# Fitting a minibinder to a bacterial endonuclease

The target is a bacterial endonuclease, an enzyme that cuts within nucleic acid chains. Its site combines helices, loops and a little strand, with hydrophobic patches among lysines and arginines.

Target sequence: MDEKRCKICQKILPIEEFEKNQYNKAGDVIRRSECRTCRKYKKPIPSSLKNAFERTNPRPTIGASFKCPICERTLIIEKNRDVNLDHDHYTGAIRGYVCNDCNTGMGKFKDNIFVLERAINWLKGKDE

The starting binder, 64 residues long: MSPLARRLLAIIIEREDVEEIDRLFAAEARRAGVSDEETDRTYVEVYRGYREYTTAMREGRPLQ

In silico complex, binder last:
Amino acid sequence: MDEKRCKICQKILPIEEFEKNQYNKAGDVIRRSECRTCRKYKKPIPSSLKNAFERTNPRPTIGASFKCPICERTLIIEKNRDVNLDHDHYTGAIRGYVCNDCNTGMGKFKDNIFVLERAINWLKGKDE
Amino acid sequence: MSPLARRLLAIIIEREDVEEIDRLFAAEARRAGVSDEETDRTYVEVYRGYREYTTAMREGRPLQ
Repeated sequence: MDEKRCKICQKILPIEEFEKNQYNKAGDVIRRSECRTCRKYKKPIPSSLKNAFERTNPRPTIGASFKCPICERTLIIEKNRDVNLDHDHYTGAIRGYVCNDCNTGMGKFKDNIFVLERAINWLKGKDE
Repeated sequence: MSPLARRLLAIIIEREDVEEIDRLFAAEARRAGVSDEETDRTYVEVYRGYREYTTAMREGRPLQ
């Protein structure tokens, strides 16, 4: 097959858009699962952006009340890990402060909007 | 989006090495002669723009 689906953008692209990674025992090339375009944006967050975000949006402190923007639950912060600065694990882009439960929950869905949409549909009982 | 924020957004989109990105960000802010507070506000604009850009790329939407 001369095509492959990018696991990040979900586009079906020519095989040449996927970088060679290694070879199997038979000498066939094994290509990366992400296309060249998506791999271009794979990077950690630059520290200058993270530091500026934290200066303008101070991390909630221990003892403070925090309302998570995802689950809307209000919690009293007892330890620093109760609230996380969430970011896109692939591009490093900042999303904001969320409670630990929502942060780890999104990670269980691979931080993937398509997986989350399927999960929503599953809960609704849709055939799609 | 301010002219400085647009220039910084282009840097983070085009470059892969985050230490280089940090150095270029500092250089551009110095050239613009902006205060530390304006630099921070500009960086906040950049992270919002980068989030929008990378989200559009993942969804296959046209870039703005």

Every structure and every effect on binding here is a computed estimate, plausible but unmeasured. Mutations are always in the binder, and the residues they touch are the target's. Each round builds on the current lead, the best design so far, which only an improvement replaces.

## 1. Y50R

Tyr50, in the binder's third helix, rests on Thr91 and Ala93 and hydrogen-bonds to the Thr91 backbone. What does Y50R do?

Predicted affinity decreases sharply, and the binder cannot be placed reliably. A flexible, charged chain probably substitutes poorly for the ring's flat surface.

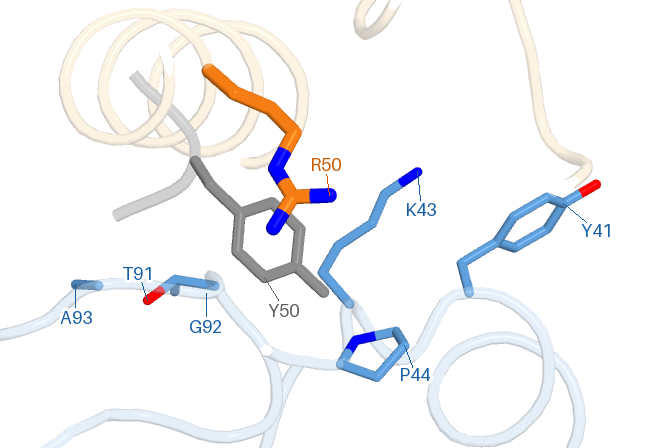
Y50R near Thr91 and Ala93, with the old side chain gray, the new one orange and target residues blue. In every panel, a dashed line is a polar contact in that particular model; the discussion ignores those that don't recur across predictions.

## 2. I21W and V44F

Ile21, in the second helix, touches Pro46, while Val44, in the third, meets Thr56. How do the aromatics of I21W and V44F fare?

They are predicted to weaken binding greatly, leaving no dependable pose. Crowding is plausible, but either mutation could be responsible.

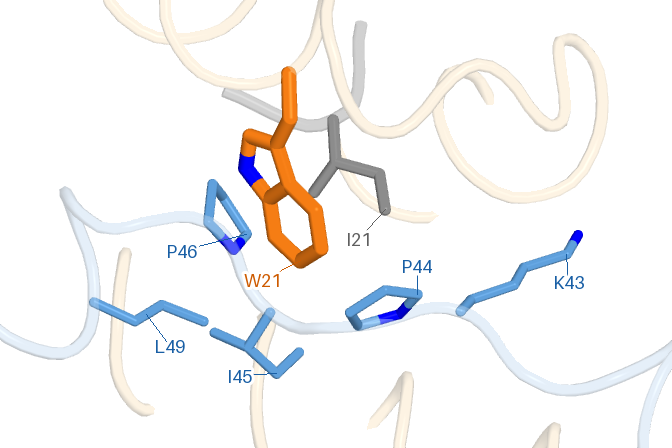
I21W beside the target's Lys43 and Pro46.

## 3. E14M and Y50N

Glu14, in the first helix, has no steady partner. What if E14M accompanies Y50N, which removes the ring from Thr91 and Ala93?

The variant is far inferior by the score, and its placement is uncertain. Round 1 makes the lost tyrosine the likelier cause.

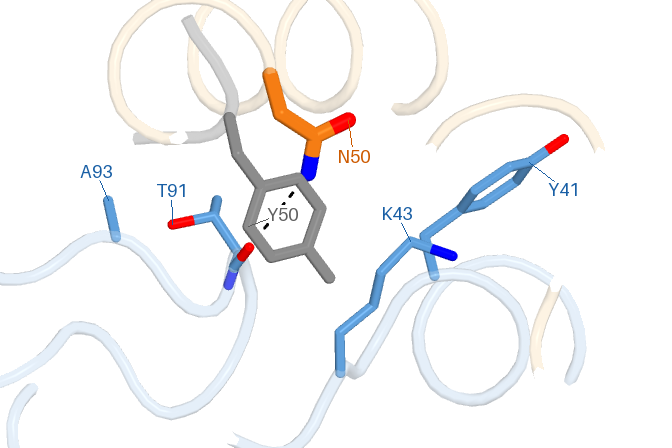
Y50N near the target's Thr91 and Ala93.

## 4. Y43I and Y50Q

Tyr43, in the third helix, lies across Ser48, Leu49 and Ala52. What follows from Y43I together with Y50Q, at the Thr91 contact?

The pair is predicted to destabilize the complex severely. No reliable arrangement emerges, and since losing Tyr50 could suffice, we learn little about position 43.

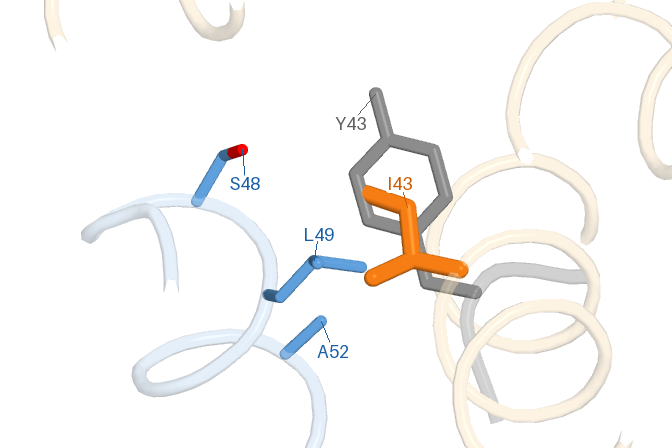
Y43I beside the target's Ser48, Leu49 and Ala52.

## 5. V44S

How does the contact between Val44 and the target's Thr56 respond to the smaller, polar side chain of V44S?

Predicted affinity is about unchanged, so the starting design stays. Serine only grazes Thr56, and the binder's Tyr53 and Met57 leave the target's Tyr41. Valine's packing therefore seems dispensable.

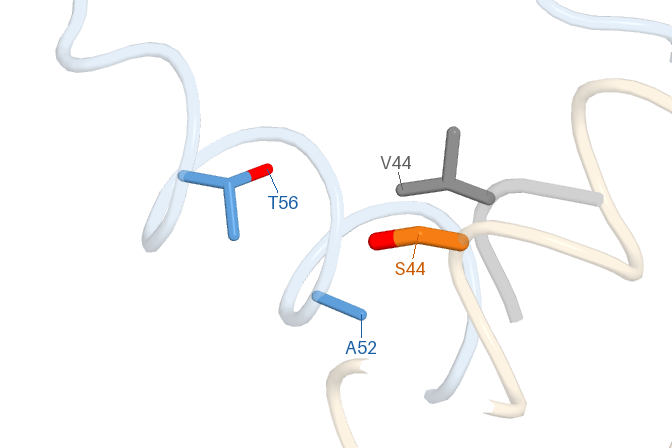
V44S near the target's Ala52 and Thr56.

## 6. I21Y and E59I

Ile21 sits on Pro46, and Glu59, in the third helix, brushes Ile113. What should we expect from I21Y with E59I?

This design is predicted to bind more weakly. Tyr21 hardly reaches Lys43, and Ile59 has no lasting contact. Tyr50 gains a hydrogen bond to the Tyr41 backbone, but the binder's Ile12, Val18 and Asp22 all lose Pro46, which may explain the decline.

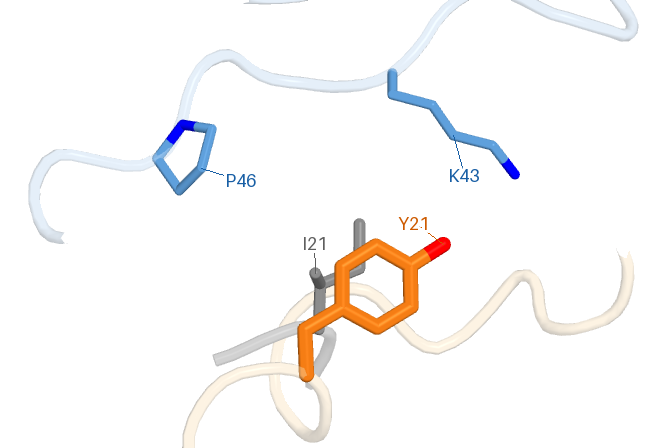
I21Y with the target's Lys43 and Pro46.

## 7. M57Y

Met57, late in the third helix, leans on Tyr41. What happens when M57Y puts a ring there?

Predicted affinity increases, making this the current lead. Tyr57 keeps Tyr41 and also reaches Cys9, Thr37 and Cys38, although the binder's Arg58 loses Ile8. The broader side chain probably covers this patch more fully.

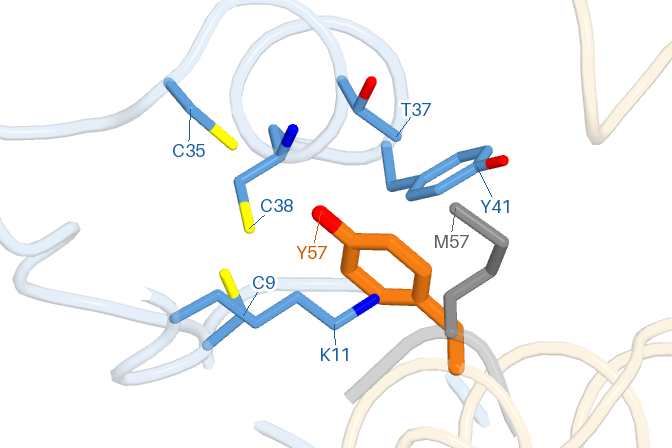
M57Y among the target's Cys9, Thr37, Cys38 and Tyr41.

## 8. D22E and Y47S

Asp22, in the second helix, touches Pro46 and Ser47 and hydrogen-bonds to the Ser47 and Ser48 backbones and the Ser48 side chain. Tyr47, in the third, contacts Phe53 and Ile94 and hydrogen-bonds to Asn57. Where do D22E and Y47S take us?

They are predicted to strengthen binding, and both join M57Y in the current lead. Glu22 keeps the hydrogen bonds and lies against Pro46 and Ser48, while the binder's new Ser47 only skims Leu49 and Ile94. Longer reach or reduced bulk may improve the seating, but neither mutation is tested alone.

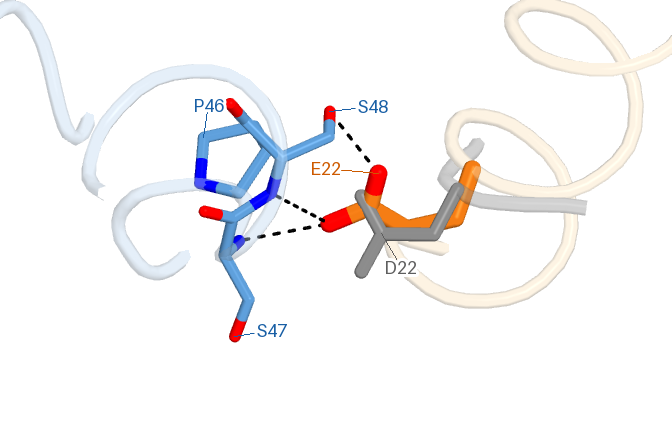
D22E beside the target's Pro46, Ser47 and Ser48.

## 9. I21R

In the current lead, Ile21 rests against Lys43. How does I21R compare?

It is predicted to bind far more weakly. Arg21 hydrogen-bonds to the Pro44 backbone but brings its positive charge close to Lys43, and the binder's Glu22 loses its bonds to Ser48. Repulsion and those losses likely outweigh the gain.

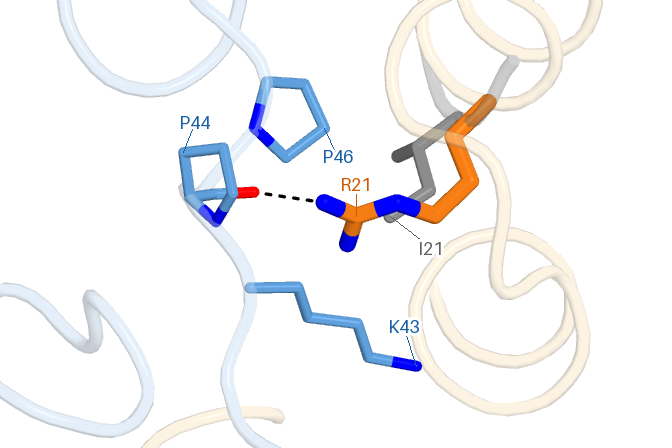
I21R near the target's Lys43, Pro44 and Pro46.

## 10. I21Y and Y43L

Ile21 meets Lys43, and Tyr43 covers Ser48, Leu49 and Ala52. What comes of pairing I21Y with Y43L?

Predicted affinity decreases. Leu43 keeps the same partners, and Tyr21 adds Pro46 and a hydrogen bond to the Pro44 backbone. However, the binder's Val18 loses Pro46, and Tyr50 loses a hydrogen bond to Lys43. Disturbed neighbors may be the cost, whichever mutation is responsible.

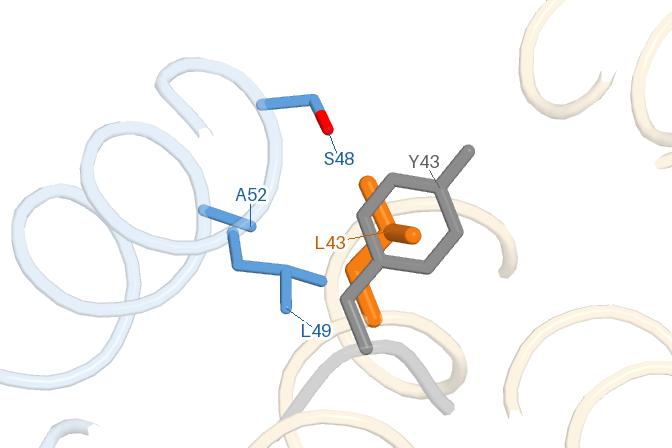
Y43L against the target's Ser48, Leu49 and Ala52.

## 11. E22I

Glu22 hydrogen-bonds to the target's Ser47 and Ser48. What if E22I offers a hydrophobic surface instead?

The change is predicted to weaken binding. Ile22 touches Pro46, Ser48 and Leu49, and the binder's Glu19 takes up bonding to the serines, while Ile12, Val18 and Ile21 lose some packing. A carboxylate at position 22 probably better suits the exposed backbone amides where this target helix begins.

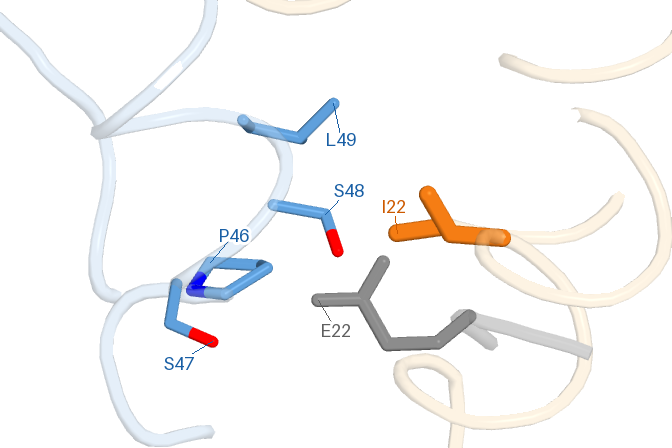
E22I near the target's Pro46, Ser47, Ser48 and Leu49.

## 12. Y50E

Besides covering Thr91 and Ala93, Tyr50 now hydrogen-bonds to Lys43 and the Tyr41 and Thr91 backbones. With a lysine nearby, how does Y50E do?

It is far inferior by the score. Glu50 retains only Ala93, and the binder's Tyr57 loses Tyr41. Opposite charge apparently cannot replace tyrosine's reach and packing.

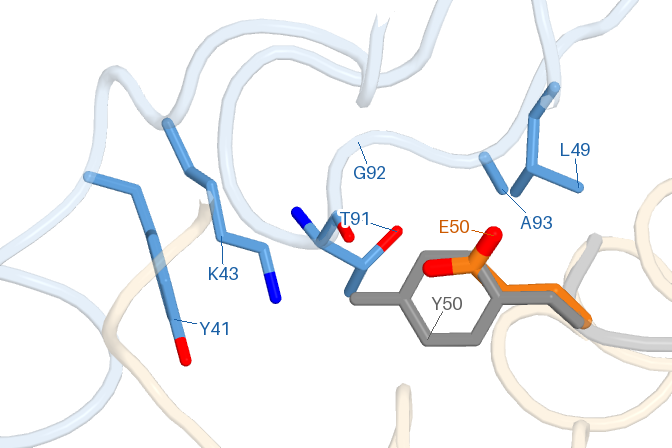
Y50E among the target's Tyr41, Lys43, Thr91 and Ala93.

## 13. R15E

Arg15, in a binder loop, makes a backbone hydrogen bond to Lys43. Does reversing its charge with R15E matter?

Predicted affinity holds about level, and the mutation is not kept. Glu15 makes the same bond, presumably because a backbone contact depends little on the side chain.

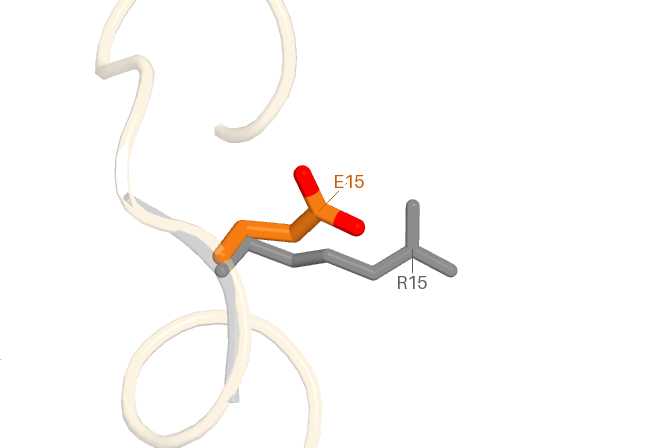
R15E, with no target residue near enough to draw.

## 14. I13R and Y50S

Ile13, in the first helix, grazes Lys40 and Tyr41, while Tyr50 links Tyr41, Lys43 and Thr91. What is the effect of I13R with Y50S?

Predicted affinity decreases steeply, and no trustworthy pose remains. Serine's hydroxyl probably falls short of tyrosine's partners, though Arg13 may contribute.

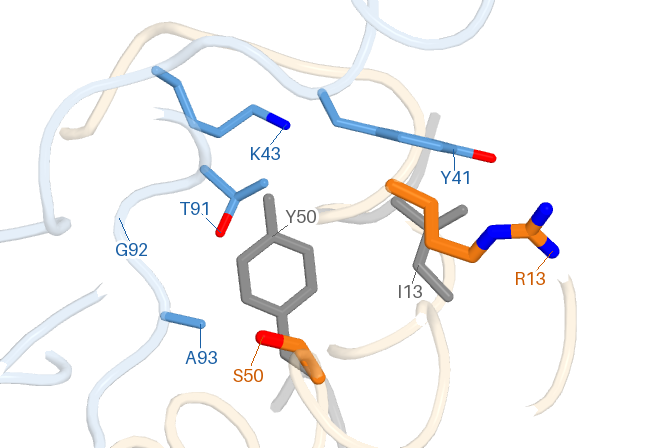
Y50S and I13R laid onto the earlier design's pose, near the target's Tyr41, Lys43 and Thr91.

## 15. V44T

Val44 still touches Thr56. What does V44T, similar in shape but polar, bring?

It is predicted to destabilize the complex greatly, leaving the binder's position unresolved. The contacts do not explain this, and polarity alone is unconvincing, since serine is tolerated in the starting design.

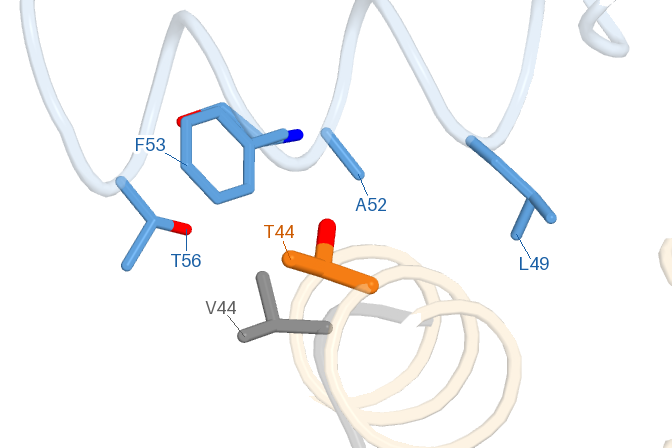
V44T laid onto the earlier design's pose, near the target's Ala52, Phe53 and Thr56.

## 16. I12M and E14P

In the first helix, Ile12 touches Pro46 and makes a backbone hydrogen bond to Lys43, while Glu14 now brushes Lys40. How do I12M and E14P fare?

The variant is predicted to bind much more weakly, with no clear placement. Proline may distort the helix and nearby backbone contacts, but its effect cannot be separated from methionine's.

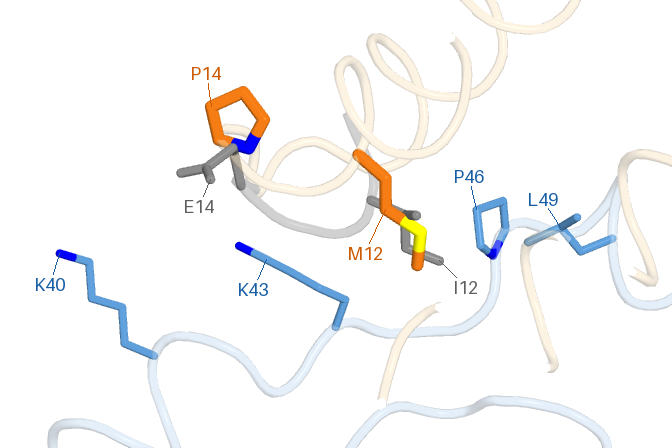
I12M and E14P near the target's Lys40, Lys43 and Pro46.

## 17. R51L and Y57W

Arg51, in the third helix, lies against Arg95 and hydrogen-bonds to its backbone. Tyr57 covers its patch and bonds to the Cys38 backbone. What do R51L and Y57W change?

The design is about equal by the score, so the current lead stands. Leu51 touches Ala93 and Arg95, and Trp57 meets Ile8, Cys38, Tyr41, Tyr90 and Thr91. New packing may offset the lost hydrogen bonds.

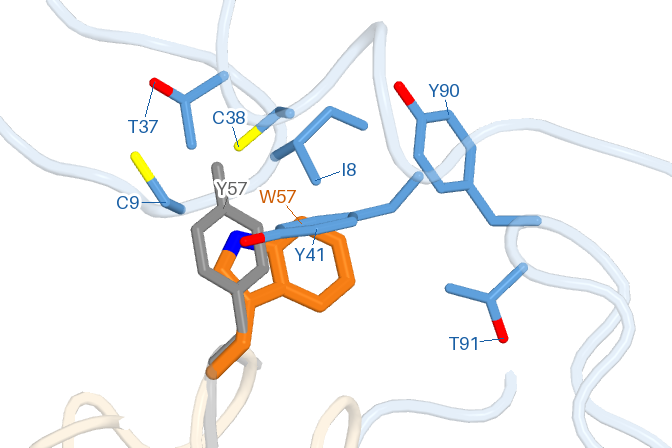
Y57W among the target's Ile8, Cys38, Tyr41, Tyr90 and Thr91.

## What the target asks of a binder

The best design comes from round 8. It carries D22E, Y47S and M57Y and is predicted to bind far more tightly than the start.

Final sequence: MSPLARRLLAIIIEREDVEEIERLFAAEARRAGVSDEETDRTYVEVSRGYREYTTAYREGRPLQ

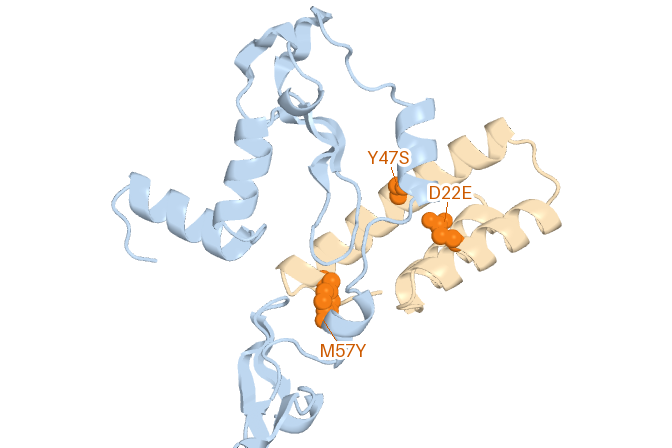
The final complex, with the target pale blue, the binder pale orange and side chains that differ from the start as orange spheres.

The predictions favor tyrosine at binder position 50, bridging the target's Thr91 loop and Tyr41 region, and a broad aromatic at 57 against Cys38 and Tyr41. At 22 they favor a carboxylate facing the target's Ser47 and Ser48, with glutamate doing best alongside serine at binder position 47. They also support keeping Ile21 and the packing of Ile12 and Val18 around the target's Pro46, while position 15 accepts either charge.

They disfavor replacing Tyr50 with charged or small polar residues, putting positive charge beside the target's Lys43, and trading Glu22 for isoleucine. Threonine at 44 is also disfavored, for unclear reasons. Aromatics at 21 or 44, replacements for Tyr43 and proline at 14 deserve caution, though each appears only alongside another mutation.